The target was a bacterial DUF995 domain-containing protein: MIRKLFISNLLLLLAFGFTAAAQQRTVINSNYAKKKLLGRHMFSLQWISWKYFGRAYVRQKSGVLYLTGEQKGRGNDDYLKIDGVITEVNRYNFKFDGKVTTRVSHNNHGEPCVREGEMTFAITKRRKYWRLQQMQSPCGSETDYIDIYMRR

The starting nanobody (both chains numbered sequentially) was: QVQLQESGGGLVQAGGSLRLSCTTSGRTDFVFVESWFRQAPGEEREFVGAIWVDTGLTDYADSVKGRFTISRDNAKNTFYLQMNSLKTEDTAVYYCAALVFDYDSEDLFTEYWGQGTQVTVSS

Here is the predicted structure of the unmutated complex.
Amino acid sequence: MIRKLFISNLLLLLAFGFTAAAQQRTVINSNYAKKKLLGRHMFSLQWISWKYFGRAYVRQKSGVLYLTGEQKGRGNDDYLKIDGVITEVNRYNFKFDGKVTTRVSHNNHGEPCVREGEMTFAITKRRKYWRLQQMQSPCGSETDYIDIYMRR
Amino acid sequence: QVQLQESGGGLVQAGGSLRLSCTTSGRTDFVFVESWFRQAPGEEREFVGAIWVDTGLTDYADSVKGRFTISRDNAKNTFYLQMNSLKTEDTAVYYCAALVFDYDSEDLFTEYWGQGTQVTVSS
Repeated sequence: MIRKLFISNLLLLLAFGFTAAAQQRTVINSNYAKKKLLGRHMFSLQWISWKYFGRAYVRQKSGVLYLTGEQKGRGNDDYLKIDGVITEVNRYNFKFDGKVTTRVSHNNHGEPCVREGEMTFAITKRRKYWRLQQMQSPCGSETDYIDIYMRR
Repeated sequence: QVQLQESGGGLVQAGGSLRLSCTTSGRTDFVFVESWFRQAPGEEREFVGAIWVDTGLTDYADSVKGRFTISRDNAKNTFYLQMNSLKTEDTAVYYCAALVFDYDSEDLFTEYWGQGTQVTVSS
């Protein structure tokens, strides 16, 4: 009797810490755009290089589109990283919730700069990439052009 | 297809200035980066500078920073290399190039090159 009560109370205490919020499914308003988003993409911040690109990946798991990616500078310590989820896919934009980190030696005193939370990537003017719409750096006065290029 | 044609090369004294032009034609709405390269006799072709067509951001080789400026006239599909404070070391054949978004390429971009224009800087 006492041992069952202790186990029951211990399970109740563990149960308070057990609930993980399920990641909401990505809202798909355009199956065409979803098909273009899935898979591997070239990925860039214009401050890092004009001639080489990083990679980003969109993967689907349990109805959620996950976006990860990186561009590394060559011969320096510059980088661009993205990590998070796509919450909504529309014909000409997608909504992203996660983190985008930039480090460019001549910006922000060479320190990493982080965007976190909701962001939008959009295609404008018949361009062949989704561009981050929160272009003003949160860490300085520069404009950041961060692009995910359409794949074949 | 994209075609590039350089103009404006020639002979100039050290300390002088020269402006090169590159006119692009064909499917120019796919041009993403426009750039200048140079090649001196017996040397490998080297990067001089580039401009992102959609944003106007520029980048330059260290050897030309502060002396050379790239600009673009969107209405004329023409981009320029303004070369100031020229040195004899700047003597080379100058090439313009375009990085063109190519939806069918594995690397997403294809390079196109002009034929080159000679710049000679005399002492």

All structures and binding outcomes here were computed from models, and none was measured.

The first variant changed the nanobody's Leu57 to Phe in CDR2 and Leu108 to Gly in CDR3. Leu57 had rested against target Gln46 and Trp47, and Leu108 against target Met42. It came out behind the starting design in the prediction, with no reliable binding pose. Glycine probably gave up the nonpolar contact with the methionine, though either mutation could have contributed.

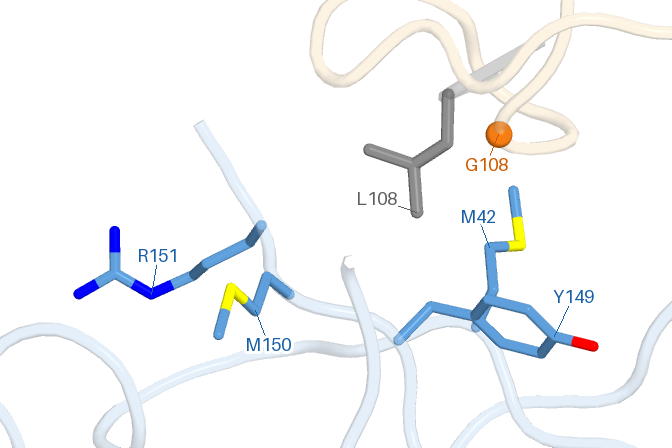
Leu108 to Gly, laid onto the parent's pose near Met42 and Tyr149, with the old side chain gray, the new residue orange and target residues blue. The close-ups each come from a single predicted structure, whose polar contacts are dashed; a bond that most other predictions lack is treated as absent in the text.

Next came Trp52 to Asn in CDR2 and Asp107 to Tyr in CDR3. Trp52 had packed against target Gln46, Ser49 and Trp50, while Asp107 only grazed target Met42. This variant also fell behind. Its placement was uncertain, but a small polar amide seemed unlikely to replace the broad surface of an indole.

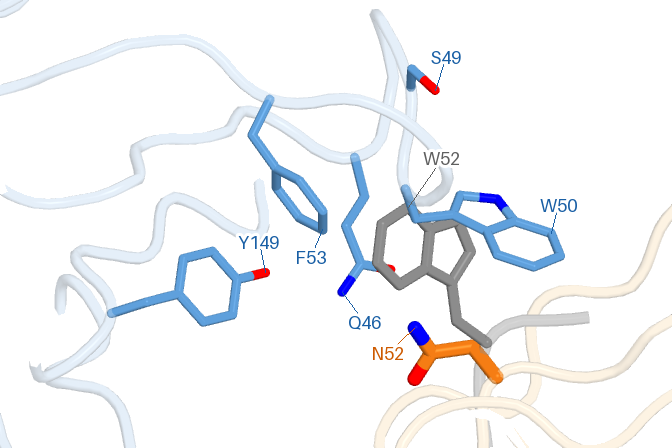
Trp52 to Asn beside target Gln46, Ser49 and Trp50.

Trp52 to Arg and Leu57 to Ile together altered the CDR2 side chains covering target Gln46, Trp47, Ser49 and Trp50. The prediction put the pair behind the parent. No dependable pose emerged, although a flexible, charged arginine may have been a poor substitute for a rigid ring there.

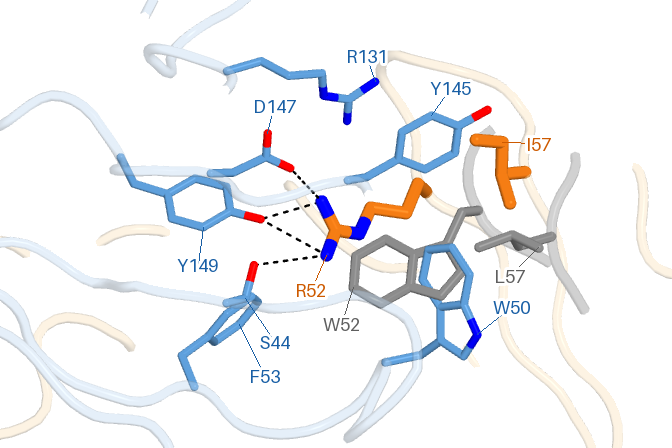
Trp52 to Arg and Leu57 to Ile near target Trp50, Phe53, Arg131 and Tyr145.

Another variant combined Asp54 to Gly with Leu108 to Phe. In CDR2, Asp54 had hydrogen-bonded to target Gln46 and Tyr129 and formed a salt bridge with Arg131, while Leu108 lay on target Met42. The parent stayed ahead. The variant could not be placed with confidence, but glycine has no side chain to make those polar contacts, a plausible cost.

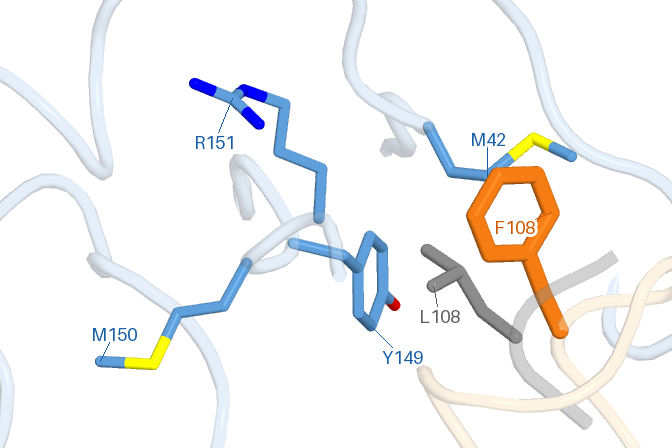
Leu108 to Phe, laid onto the parent's pose near target Met42, Tyr149 and Met150.

Ser35 to Tyr in CDR1 was then paired with Trp52 to Met. Ser35 had only brushed target Trp50, against which the nanobody's Trp52 was packed. This one finished behind, again without a trustworthy pose. Losing the indole or crowding the site with tyrosine could each have been responsible.

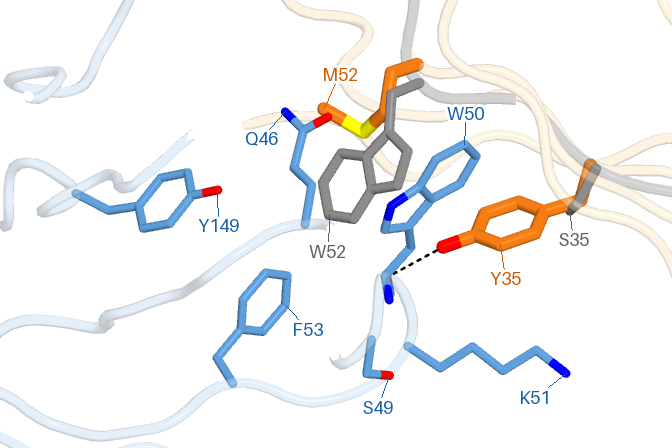
Trp52 to Met and Ser35 to Tyr around target Gln46, Trp50 and Phe53.

The next variant carried Phe30 to Asp in CDR1 and Leu57 to Ile. Phe30 had leaned on target Lys128, and Leu57 on target Gln46 and Trp47. It came out ahead in the prediction and became the parent. Ile57 now packed on target Trp47 and Tyr145, while Asp30 hardly reached Lys128. The nanobody's Trp52 traded target Ser49 for Phe53, its Leu99 reached target Trp50, and its Phe32 and Phe109 left target Tyr149. The branched isoleucine may have fitted the aromatic patch better, and an acid may have suited the nearby lysine. Since Ile57 was acceptable here, arginine looked the likelier problem in their earlier pairing.

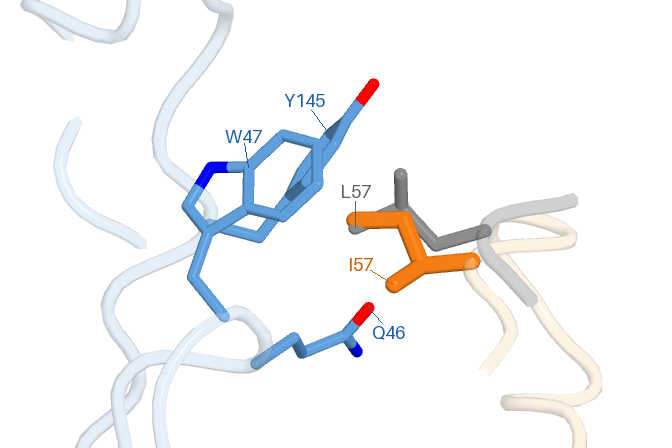
Leu57 to Ile among target Gln46, Trp47 and Tyr145.

In CDR3, Phe101 to Tyr came with Tyr103 to Glu. In the new parent, Phe101 touched target Tyr149, and Tyr103 lay along target Lys128, Met150 and Arg152. The variant moved ahead, and both mutations were carried forward. Tyr101 covered target Met42 as well as Tyr149, while Glu103 lay against target Arg151 and Arg152 and hydrogen-bonded to the latter's backbone. Target Arg152 switched its salt bridge from the nanobody's Asp104 to Asp30, and CDR3 gained contacts with target Arg55. The gain may have come from this wider rearrangement, so neither mutation could be credited alone.

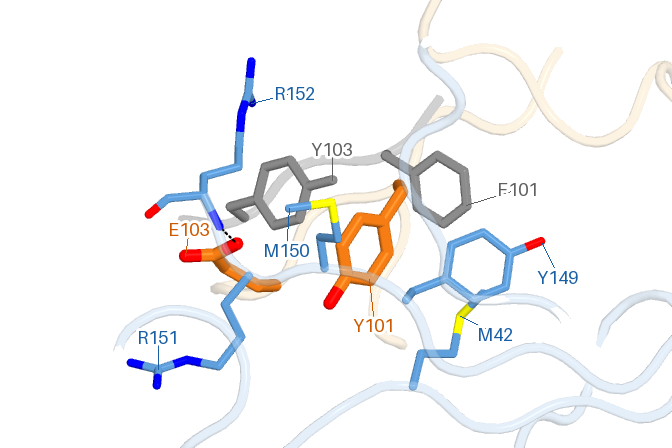
Tyr103 to Glu and Phe101 to Tyr near target Met42, Tyr149, Arg151 and Arg152, with the old binder laid onto the new pose.

Ile57 to Leu, Glu103 to Tyr and the CDR3 mutation Phe109 to Leu followed. On the target, Ile57 had contacted Trp47 and Tyr145, Glu103 had contacted Arg151 and Arg152, and Phe109 had contacted Phe53. The prediction left this variant far behind. Leu57 returned to target Gln46 and Trp47, and Tyr103 hydrogen-bonded to target Lys36, but Leu109 found no steady partner and the nanobody's Asp30 lost its salt bridge. Those losses may have outweighed the tyrosine's new contacts.

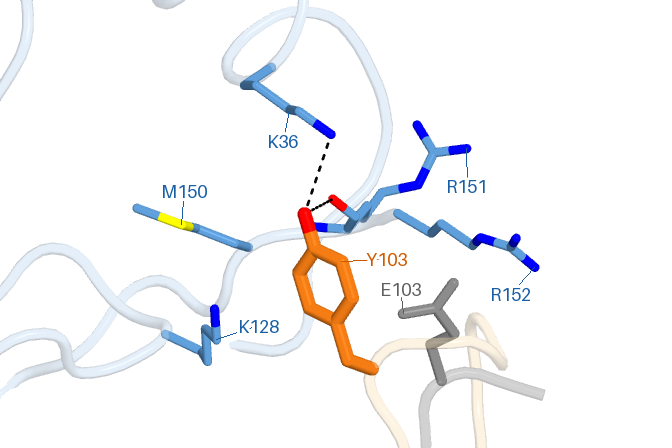
Glu103 to Tyr near target Lys36, Lys128, Arg151 and Arg152, with the old binder laid onto the new pose.

A related variant made only Ile57 to Leu and Phe109 to Leu, changing the residues that met target Trp47, Tyr145 and Phe53. It too landed far behind, and its pose was unresolved. Tyr103 was therefore not needed for a drop of this size.

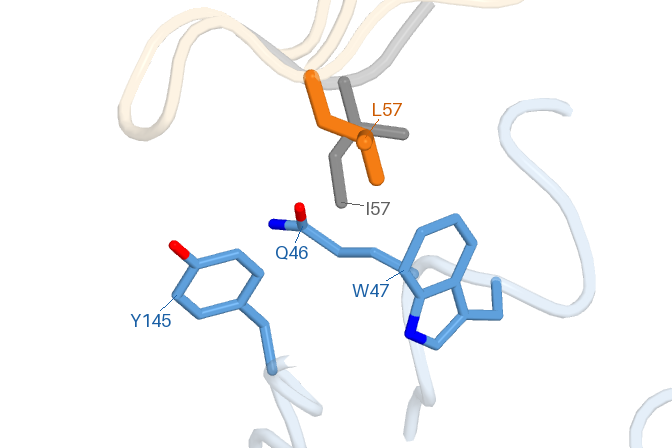
Ile57 to Leu beside target Gln46, Trp47 and Tyr145.

Glu103 to Tyr and Phe109 to Leu were then tried with Ile57 retained, replacing the side chains on target Arg151, Arg152 and Phe53. Again the parent was far ahead. Tyr103 hydrogen-bonded to target Lys36, and Leu109 packed on target Met42 and Phe53, so the new contacts did not explain the result. Losing the salt bridge from Asp30 to target Arg152 may have mattered in this background, but the mutation common to all three setbacks was Leu109.

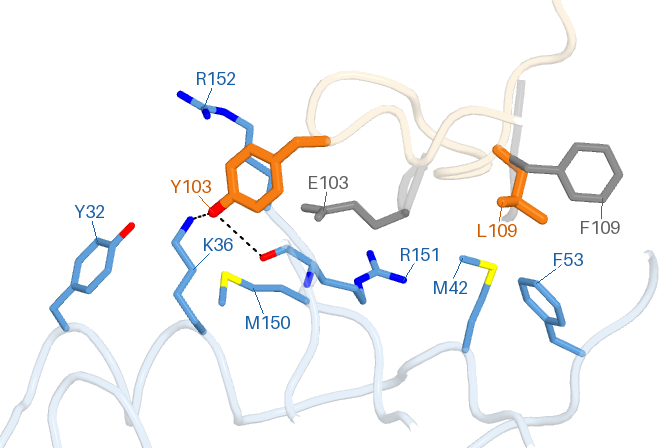
Glu103 to Tyr and Phe109 to Leu near target Lys36, Met42, Phe53 and Arg152, with the old binder laid onto the new pose.

The following variant combined Phe32 to Ile in CDR1 with the same Glu103 to Tyr and Phe109 to Leu. Phe32 had packed on target Met42 and Phe53, sharing the latter with the nanobody's Phe109. This combination came out ahead and became the parent. Ile32 touched target Phe53, and Leu109 touched Met42 and Phe53. Tyr103 hydrogen-bonded to target Lys36 and spread over Lys128, Met150, Arg151 and Arg152, while Tyr101 bonded to the backbone of target Met150.

Only Ile32 separated this variant from the previous one, so it accounted for the large turnaround in this background. Positions 32 and 109 faced the same hydrophobic patch, and their shapes probably had to suit each other as well as the target.

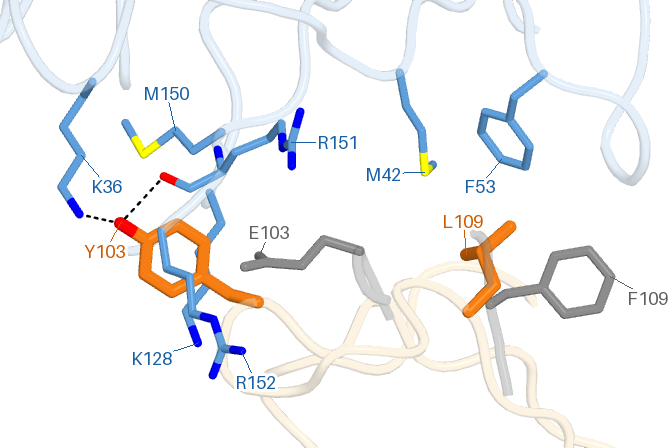
Glu103 to Tyr and Phe109 to Leu near target Lys36, Met42, Phe53 and Lys128, with the old binder laid onto the new pose.

On that parent, Trp52 to His was paired with Ser105 to Trp in CDR3. Trp52 had packed on target Gln46, Trp50 and Phe53, whereas Ser105 only skimmed target Arg152. The variant dropped far behind, with no credible pose. Histidine's smaller, more polar ring probably covered the aromatic patch poorly, although the added bulk at 105 could also have interfered.

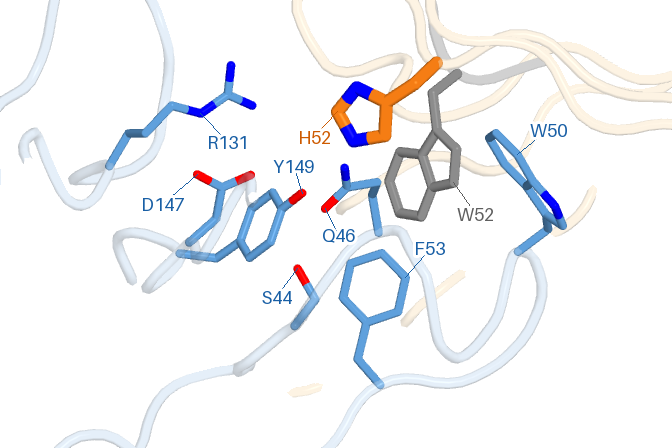
Trp52 to His near target Gln46, Trp50 and Phe53.

Asp30 to Gln, Ile57 to Phe and the CDR3 mutation Glu106 to Asp came next. Asp30 had formed a salt bridge with target Lys128, Ile57 had sat on target Trp47 and Tyr145, and Glu106 had scarcely met target Arg152. In the prediction, this set trailed the parent. Neither Gln30 nor Asp106 held a steady contact, Phe57 traded target Tyr145 for Gln46, and Leu108 left target Met42. The missing charge pair was one likely cost.

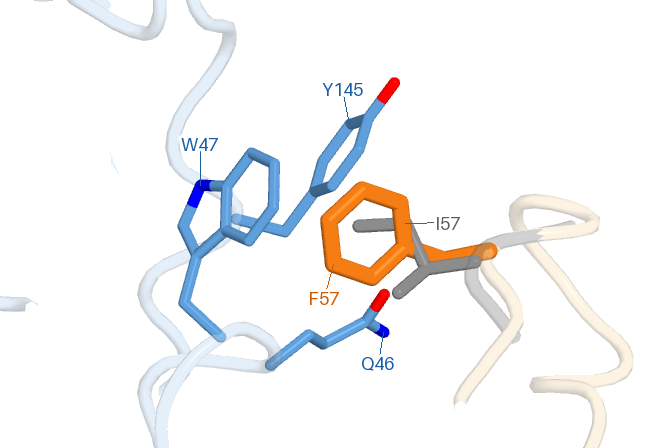
Ile57 to Phe among target Gln46, Trp47 and Tyr145.

Another variant combined Trp52 to Leu with Leu99 to Arg and Tyr101 to Pro in CDR3. Trp52 had covered target Gln46, Trp50 and Phe53, and Leu99 had lightly touched the latter two. Tyr101 had packed on target Met42 and Tyr149 and bonded to the Met150 backbone. The result was far behind the parent. The pose shifted, with Leu52 missing target Phe53, Arg99 lying on target Lys51 and Pro101 keeping only Met42. Removing two aromatic side chains probably undermined the packing, and proline may have reshaped the loop.

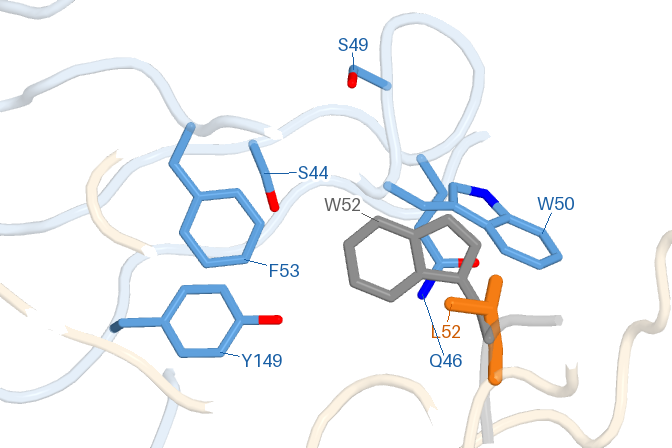
Trp52 to Leu beside target Gln46, Trp50 and Phe53.

Tyr101 to Phe and Ser105 to Arg changed one residue that contacted target Met42, Tyr149 and Met150 and another that grazed target Arg152. The prediction placed this variant about level with the parent, which was kept. Phe101 lost the hydrogen bond but still packed on target Met42 and Tyr149 and added Lys128, while Arg105 made no lasting contact. The ring at 101 seemed to matter more than its hydroxyl, though a new hydrogen bond from the nanobody's Asp59 to target Trp50 may have compensated.

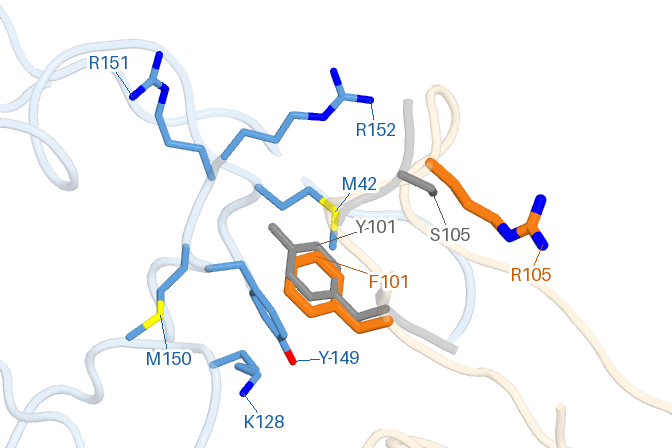
Tyr101 to Phe and Ser105 to Arg near target Met42, Lys128, Tyr149 and Arg152.

Ile57 to Phe was also combined with Tyr103 to Glu and Ser105 to Asn. Ile57 had touched target Trp47 and Tyr145, Tyr103 had engaged target Lys36, Lys128 and Met150 through Arg152, and Ser105 had brushed that last arginine. The variant came out behind. Phe57 kept both aromatic partners and added target Gln46, but Glu103 reached only target Arg152 and Asn105 had no stable partner. Reduced coverage at 103 may have hurt, although glutamate had been part of an earlier gain, when it also held target Arg151 and the Arg152 backbone.

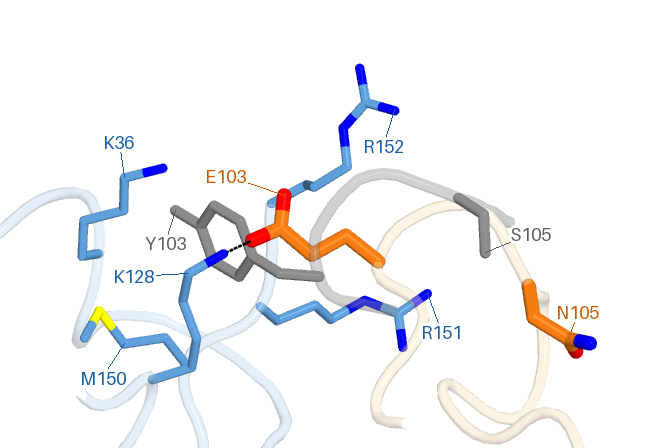
Tyr103 to Glu and Ser105 to Asn near target Lys36, Lys128 and Arg152.

The best design overall carried Phe30 to Asp, Phe32 to Ile, Leu57 to Ile, Phe101 to Tyr and Phe109 to Leu. It came out far ahead of the start in the prediction, with a confidently modelled interface.

Its sequence was: QVQLQESGGGLVQAGGSLRLSCTTSGRTDDVIVESWFRQAPGEEREFVGAIWVDTGITDYADSVKGRFTISRDNAKNTFYLQMNSLKTEDTAVYYCAALVYDYDSEDLLTEYWGQGTQVTVSS

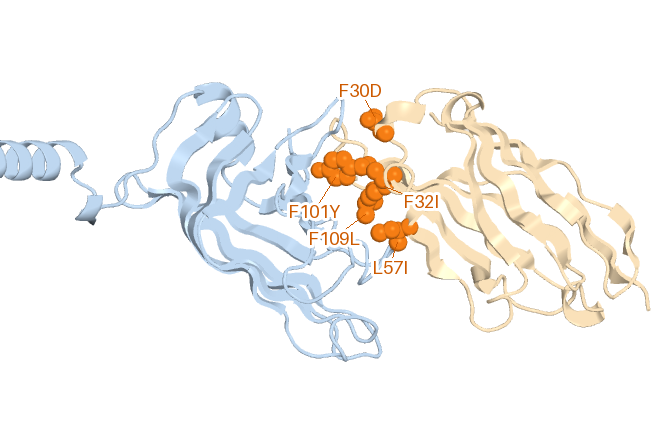
The whole final complex, with the target pale blue, the nanobody pale orange and side chains that differ from the start as orange spheres.

The predictions favored a binder that surrounded target Trp50 with nonpolar side chains, here Val33, Phe37, Phe47, Ala50 and Trp52. Beside that core, they favored keeping the binder's Asp54 and Thr55 for polar contacts with target Gln46, Tyr129 and Arg131, with Ile57 against target Trp47 and Tyr145. The target's Met42 and Phe53 patch was best served by the aliphatic set of Ile32, Leu108 and Leu109. The preferred design also had an aromatic ring at 101 against target Tyr149, a tyrosine at 103 spanning target Lys36 and the basic C-terminus, and an acid at 30 near target Lys128.

The predictions argued against replacing the binder's Trp52, putting Phe at 57, reducing 54 or 108 to glycine, or using Leu109 while Phe32 remained. Every variant with one of those features fell behind, although each carried other mutations too, so the repeated setbacks at 52 and 109 gave the firmest warnings.